# Designing a minibinder for a protein arginine phosphatase

The binder covers a largely nonpolar helix face and neighbouring loops on its target, the low molecular weight protein arginine phosphatase of Halalkalibacter oceani. All structures and binding effects here are computed, not measured.

Target sequence: MDEQELIALSKKKILFVCTGNTCRSPMAEALLRSRAADVEVKSAGIHALPSMPASDGTRAILEEKAIAPDHTSQAVSADLLTWADLVLTMTRSHKEAIQLLFPETSEHVHTLKEFVDDESEEVDIADPIGGSLEDYRQTAKEIERCLDKLTHKLANL

Starting binder: GEEEEIEEEIMEELEKFAKKFDIPKPDAEYIFQLIALALRQAEERNPEDAEEIAERILERLAKRFEIPEEKEESFKREIRRLAEEIRRRQ

A model of the two together, with the target as the first chain:
């Protein structure tokens, strides 16, 4: 096994979770993937319809950032939770539900904001659904702030 | 999409449920996420295993929210009704 194969086997595997896997978690997935080549990233939803594209708002934001909005929604599953080294949820409700039903994963499940020690009093990343493009842009800025901290944290591991 | 994927009618029922059992709104959202996740798990199991898992979850929820013993049966019945409503709307 060459050095590149060993590095690939040691890549941190990150799973972002929200409810529907069309707004916040696909945005986080695409944004992290564009920032960090050393991570393997997926996203999922607790109540996701299968094979849905990212929402129009999320797609628009990613296109503004020259990121291809290729996304197919998927549900949270035991296989995905086992695959992940780190599960980062958009909200506390997501985290607590996963911890109760998949207690073996509890050590690796955090909200994104708590994991990066975000200083805001808001624990949850706001859902932009039903809002304007500006609402999606604000959600993206919030996620990007957290991802900047996340990439620094991952680099020190 | 998170709140849009929680239909307005379901949110209204969850709010009524939360009020009935003195559950704060943030915890009502947690109950929704938990029901949705449990329904996902149940799809992969035979009916007997799914029912046993469901009963264990209901007992844990009643304990977590300190539901009075005289209200436990009503609490469990309402959660099961909400779960069926959520399943029907997928």
């Amino acid at each position: 096994m060459d050095e590149q194969e060993l590095i690939a086997l040691s890549k941190k595997k990150i799973l972002f979770v929200c409810t529907g896997n069309t707004c916040r978690s696909p945005m986080a997935e695409a944004l992290l993937r564009s920032r960090a080549a050393d991570v393997e990233v997926k996203s999922a939803g607790i109540h996701a319809l299968p094979s849905m594209p990212a929402s129009d708002g999320t797609r628009a934001i990613l296109e503004e950032k020259a990121i291809a909005p290729d996304h197919t929604s998927q549900a949270v599953s035991a296989d995905l939770l086992t695959w992940a080294d780190l599960v980062l949820t958009m909200t506390r409700s997501h985290k607590e539900a996963i911890q109760l039903l998949f207690p073996e994963t509890s050590e690796h499940v955090h909200t994104l904001k708590e994991f990066v020690d975000d200083e805001s009093e808001e624990v949850d990343i706001a859902d932009p659904i039903g809002g304007s493009l500006e609402d999606y842009r604000q959600t993206a800025k919030e996620i990007e702030r957290c991802l900047d901290k996340l990439t620094h944290k991952l680099a020190n591991l | 999409g998170e709140e849009e994927e929680i239909e307005e009618e379901i949110m209204e029922e969850l709010e009524k449920f939360a009020k009935k059992f003195d559950i704060p709104k943030p915890d009502a959202e947690y109950i929704f996420q938990l029901i949705a996740l449990a329904l996902r798990q149940a799809e992969e199991r035979n009916p007997e295993d799914a029912e046993e898992i469901a009963e264990r979850i209901l007992e844990r929820l009643a304990k977590r929210f300190e539901i009075p013993e005289e209200k436990e049966e009503s609490f469990k019945r309402e959660i099961r009704r909400l779960a069926e409503e959520i399943r029907r709307r997928q």

Each mutant is made from and compared with the baseline, the best design so far. Residues belong to the binder unless assigned to the target.

## Gln33 to Glu, Leu34 to Met

What do these adjacent helix 2 substitutions do?

Result: The mutant is predicted to bind far worse, with no reliable pose. In the baseline, Gln33 hydrogen-bonds to target Thr19, and Leu34 rests against target Ala97, Leu100 and Leu101. Burying a new charge may be costly.

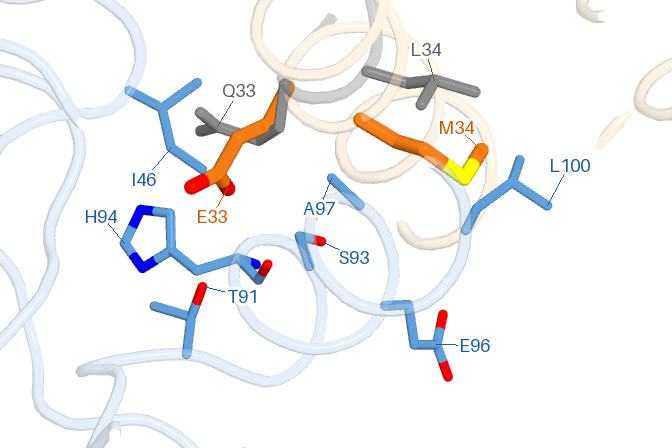
Gln33 to Glu and Leu34 to Met on the earlier pose, old side chains gray and new orange, with target residues including His94 and Ala97 blue. Each close-up shows one of several predicted models, with close polar atoms joined by dashes; the text follows the consensus of the predictions, so the two can differ.

## Glu2 to Phe, Glu4 to Pro, Glu5 to Met

How does a less acidic N-terminal loop fare?

Result: The modelled interaction gets much weaker, and placement is uncertain. Glu4 originally touches target Ile129, while Glu5 hydrogen-bonds to the backbone of target Gly20, which methionine's side chain is unlikely to match.

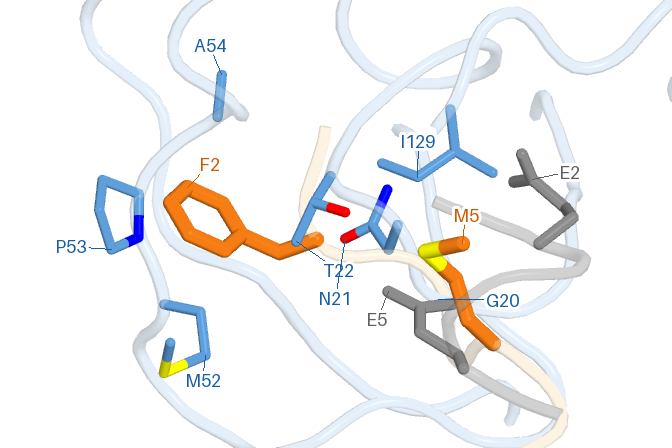
Glu2 to Phe and Glu5 to Met on the earlier pose, near target Gly20 and Ile129.

## Glu2 to Pro, Leu34 to Ile

What follows from changing the loop and helix 2 together?

Result: Predicted binding is far worse, with no dependable pose. Glu2 has no steady contact to lose, but proline may constrain the loop, or isoleucine's branching may fit the target helix poorly.

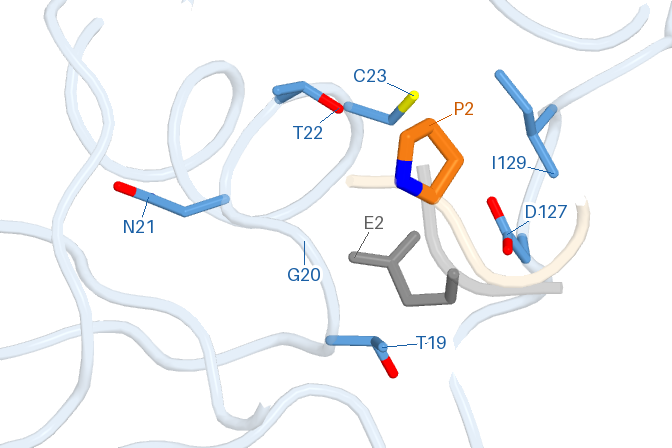
Glu2 to Pro, with target Gly20, Cys23 and Asp127.

## Glu2 to Asp, Glu5 to Asp, Ile57 to Leu

Do conservative substitutions in the loop and helix 3 matter?

Result: This mutant is predicted to bind much worse and cannot be placed reliably. The shorter Asp5 might miss target Gly20, or Leu57 might disturb the packing on target Leu101.

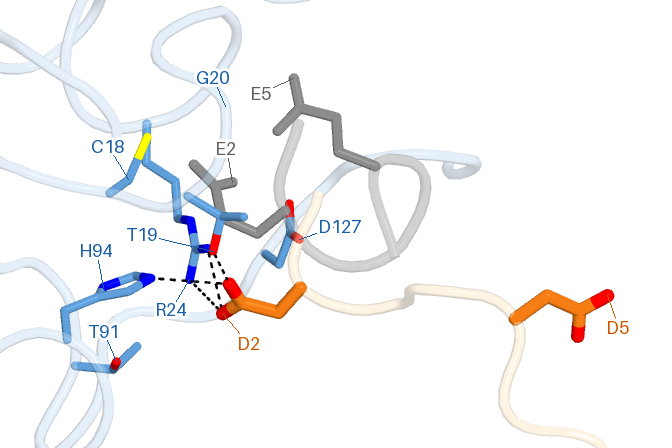
Glu2 to Asp and Glu5 to Asp, with target Thr19, Gly20 and Arg24.

## Tyr30 to Phe, Leu37 to Phe

What do two new phenylalanines do in helix 2?

Result: The modelled interaction gets far weaker, leaving the pose unresolved. Baseline Tyr30 lies against target Glu96 and Ala97. Leu37 nestles among target Ile46, Val76, Ile98, Leu101 and Phe102, where a ring may be too bulky.

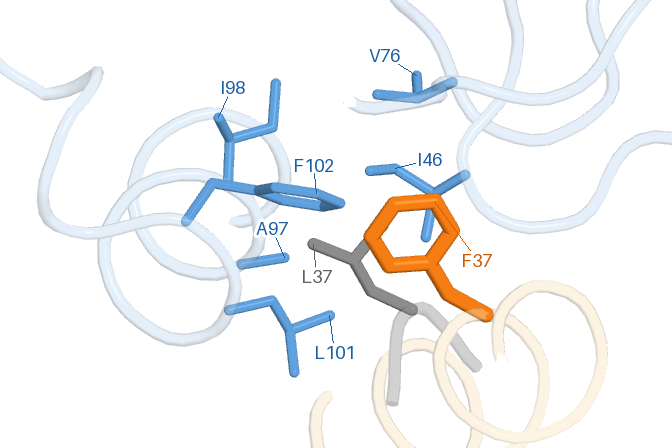
Leu37 to Phe, with target Ile46, Val76, Ile98 and Phe102.

## Lys16 to Arg, Glu29 to Asp

How do charge-preserving substitutions in helices 1 and 2 fare?

Result: The mutant is predicted to bind far better and becomes the baseline. Glu29 only grazes target Ser93, whereas the shorter Asp29 hydrogen-bonds to it. Arg40 and Gln41 gain bonds to the backbone of target Ile46 and Leu101, respectively. Position 16 has no steady contact either way, so Asp29 is the likelier contributor, though it is not tested alone.

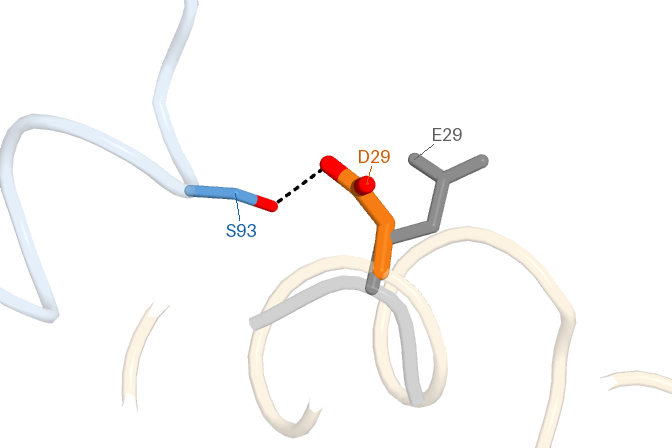
Glu29 to Asp, with target Ser93.

## Asp29 to Ser, Phe32 to Asn, Gln33 to Trp

What happens when this stretch of helix 2 is reshaped?

Result: Predicted binding gets far worse, and no trustworthy pose emerges. The original residues hydrogen-bond to target Ser93 and Thr19 and pack against target His47, so several supports may fail together.

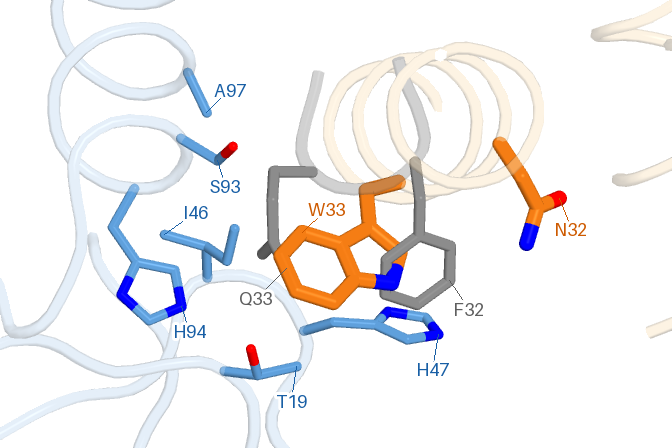
Phe32 to Asn and Gln33 to Trp, with target Thr19, His47 and His94.

## Glu3 to Leu, Ala36 to Met, Arg60 to Ile

What does added hydrophobicity across the loop and helices 2 and 3 do?

Result: The modelled interaction gets much weaker, without a clear pose. In the baseline, these positions touch target Ile129, His47 and Leu100, respectively. Methionine may crowd a space that suits alanine.

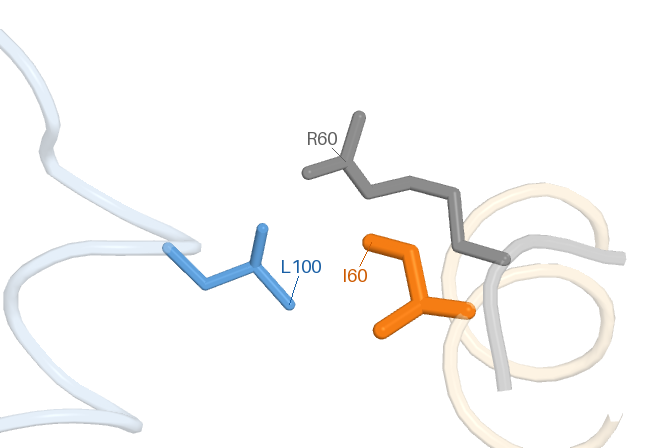
Arg60 to Ile on the earlier pose, beside target Leu100.

## Gly1 to Leu, Arg60 to Glu, Gln90 to His

How does a helix 3 charge reversal fare alongside new terminal residues?

Result: The mutant is predicted to bind far worse, and its placement is doubtful. Arg60's contact with target Leu100 and Gln90's with target His47 are at stake, but neither singles out a cause.

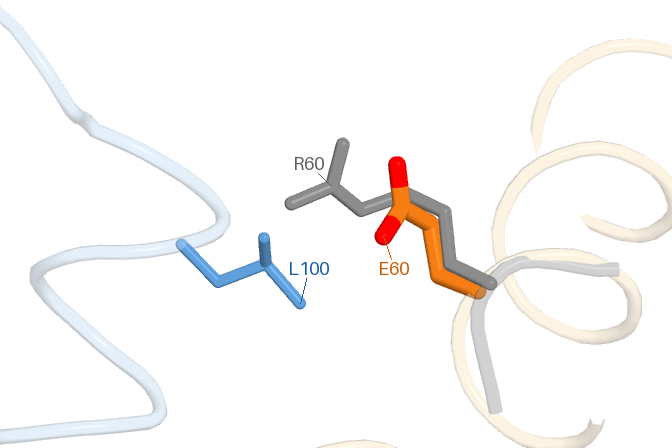
Arg60 to Glu on the earlier pose, beside target Leu100.

## Leu34 to Tyr, Leu37 to Thr

What comes of replacing these helix 2 leucines?

Result: The modelled interaction becomes far weaker, with no settled pose. Both leucines face nonpolar surface around target Ala97 and Leu101. Tyrosine may be too large there, and threonine too small and polar.

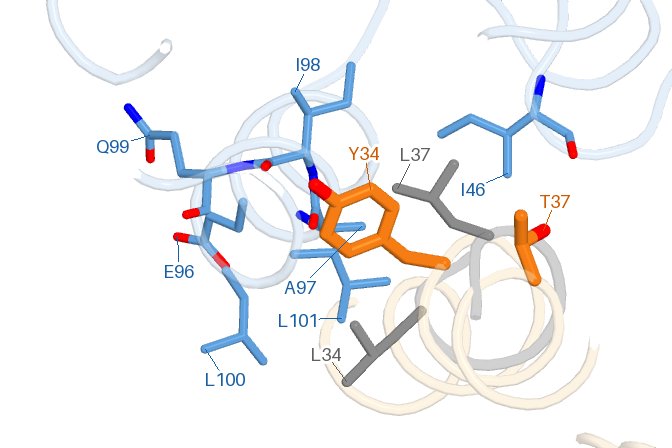
Leu34 to Tyr and Leu37 to Thr on the earlier pose, with target Ala97, Ile98 and Leu101.

## Glu2 to Gln, Gln33 to Arg

How does shifting the loop and helix 2 toward positive charge play out?

Result: Binding is predicted to be much worse, and the arrangement is uncertain. Glu2 only brushes the target, while Gln33 fits against target Thr19, Ser93 and His94, where a long, charged arginine may not.

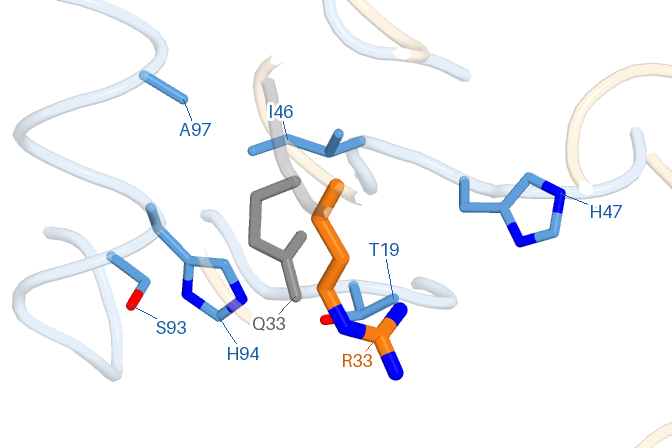
Gln33 to Arg on the earlier pose, with target Thr19, Ser93 and His94.

## Tyr30 to Phe, Leu34 to Ala

What does trimming two helix 2 side chains do?

Result: The modelled interaction gets stronger, and both substitutions join the baseline. Phe30 keeps tyrosine's contacts with target Ser93, Glu96 and Ala97, which suggests Leu37 to Phe was the earlier problem. Ala34 gives up most of leucine's packing, but Leu61 now touches target Leu100 and Arg60 bonds to its backbone. The helices may settle differently, although the bonds recently gained by Arg40 and Gln41 disappear and Asp27 nears the like-charged target Glu96.

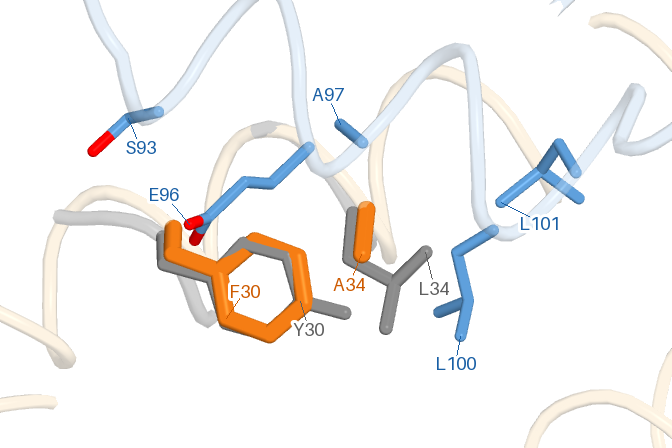
Tyr30 to Phe and Leu34 to Ala, with target Ser93, Ala97 and Leu100.

## Glu4 to His, Gln33 to Ile

How do a loop histidine and a helix 2 isoleucine fare?

Result: The mutant is predicted to bind far worse. Position 4 stays marginal. Ile33 retains the packing but cannot hydrogen-bond to target Thr19, and Asp29 and Phe30 lose their bonds to target Ser93. Packing apparently cannot replace this polar network.

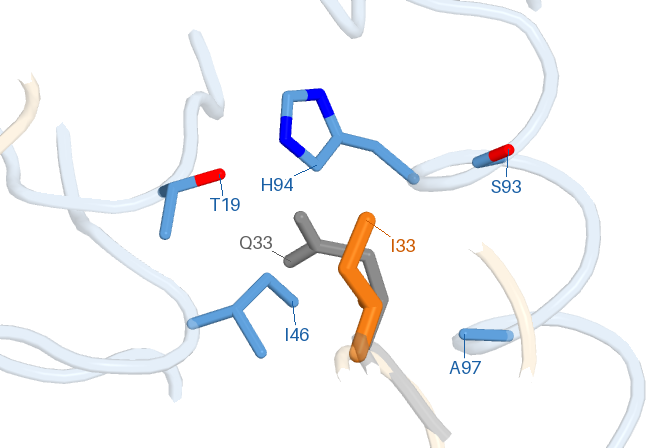
Gln33 to Ile, with target Thr19, Ile46 and Ser93.

## Ile57 to Ala, Arg64 to Lys

What is the effect of smaller side chains in helix 3?

Result: Predicted binding is about the same, so the baseline stays. Lys64 preserves the salt bridge to target Glu96. Ala57 largely withdraws from target Leu101, but Ala38 gains contact there, perhaps compensating.

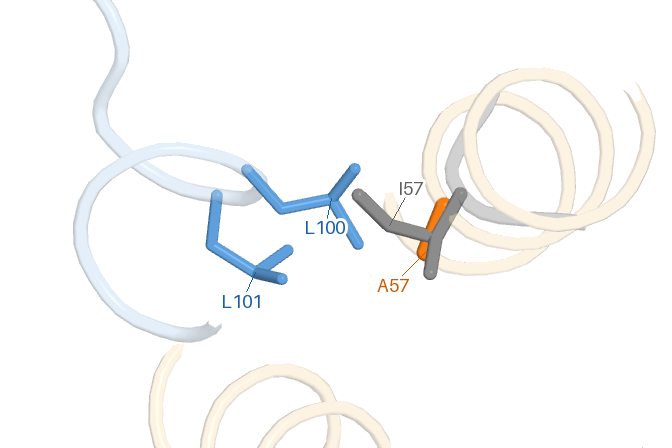
Ile57 to Ala, with target Leu100 and Leu101.

## Gln33 to Val, Gln41 to Leu

What happens when two helix 2 glutamines turn nonpolar?

Result: The modelled interaction gets much weaker. Leu41 packs more fully than glutamine against target Leu101 and Phe102, yet Val33 lacks the bond to target Thr19 and Asp29 loses its bond to target Ser93. This again points to Gln33's amide.

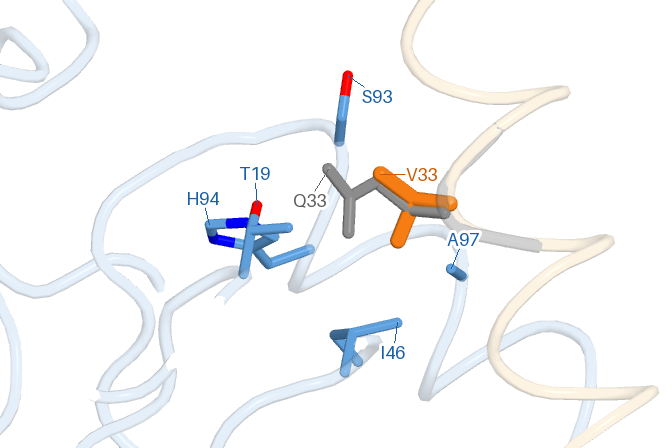
Gln33 to Val, with target Thr19, Ser93 and His94.

## Pro26 to Ser, Asp27 to Arg, Glu52 to Lys

How do a serine and two charge reversals across helices 2 and 3 fare?

Result: The mutant is predicted to bind better, and all three substitutions are carried forward. Arg27 turns a like-charge encounter with target Glu96 into a salt bridge, while Arg64 loses its own. Ser26 and Lys52 make no steady contact, so charge matching at position 27 is the plausible, unproven explanation.

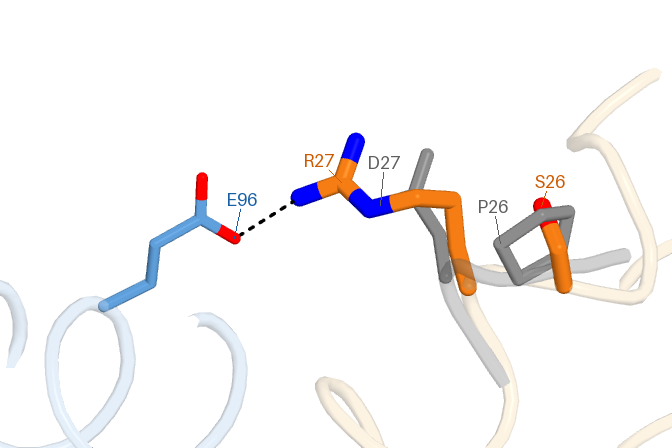
Pro26 to Ser and Asp27 to Arg, with target Glu96.

## Gly1 to Ser, Arg64 to Lys

Do modest changes at the N-terminus and in helix 3 register?

Result: The modelled interaction is essentially unchanged, and the baseline stands. Both positions go from glancing contact to no steady contact, so little seems at stake.

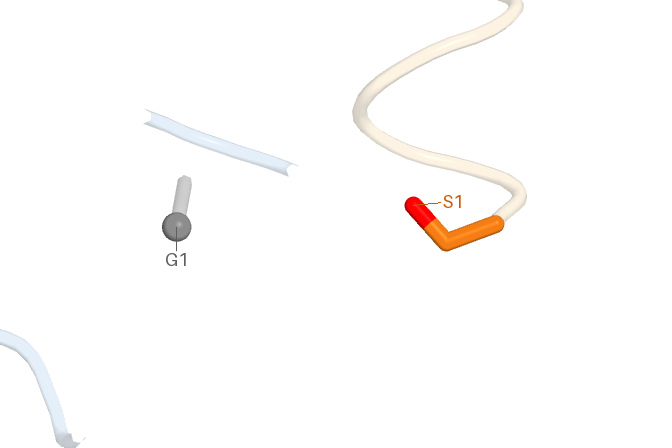
Gly1 to Ser, with the old binder laid onto the new pose.

## Arg27 to Leu, Phe32 to Trp, Arg60 to Lys

What follows from replacing two arginines and enlarging a helix 2 ring?

Result: Predicted binding is far worse, and the pose shifts. Trp32 adds a hydrogen bond to target His47, but Leu27 forfeits the salt bridge to target Glu96, and Lys60 lacks arginine's bond to the backbone of target Leu100. These losses probably outweigh the gain.

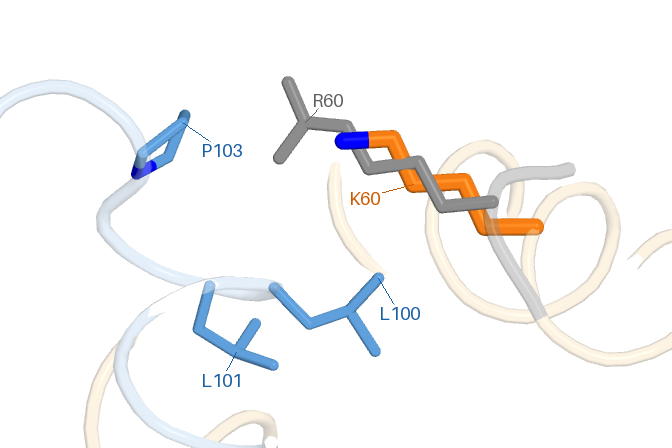
Arg60 to Lys, with target Leu100, Leu101 and Pro103.

## What this target wants from a binder

The best design, predicted to bind far better than the start, carries Lys16 to Arg, Pro26 to Ser, Asp27 to Arg, Glu29 to Asp, Tyr30 to Phe, Leu34 to Ala and Glu52 to Lys.

Final binder: GEEEEIEEEIMEELERFAKKFDIPKSRADFIFQAIALALRQAEERNPEDAEKIAERILERLAKRFEIPEEKEESFKREIRRLAEEIRRRQ

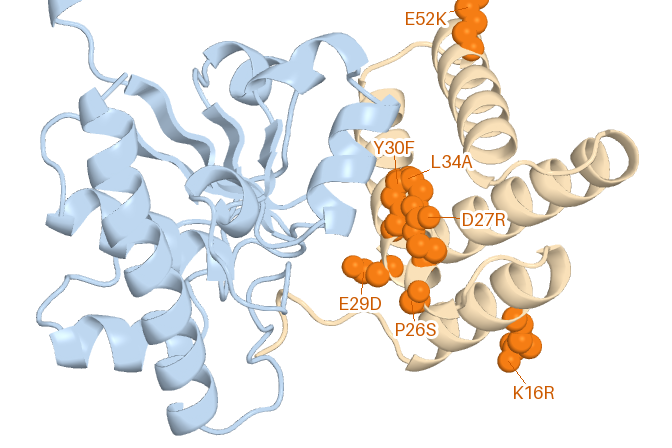
The final complex, target pale blue and binder pale orange, with side chains that differ from the start as orange spheres.

The predictions favor a polar centre on helix 2: Gln33 bonding to target Thr19, Asp29 to target Ser93, and Arg27 pairing with target Glu96. Around it, they favor aromatic Phe30, small Ala34, Leu37 in the nonpolar pocket, and Phe32 and Ala36 against target His47. Arg40 and Arg60 bond to the target backbone, as does acidic Glu3 around target Gly20 to Arg24. Positions 57 and 64 appear more tolerant.

Because the substitutions come in groups, individual lessons remain inferences. The predictions argue against replacing Gln33, Leu37 or Arg60, adding bulk at position 34, and placing an acid beside target Glu96.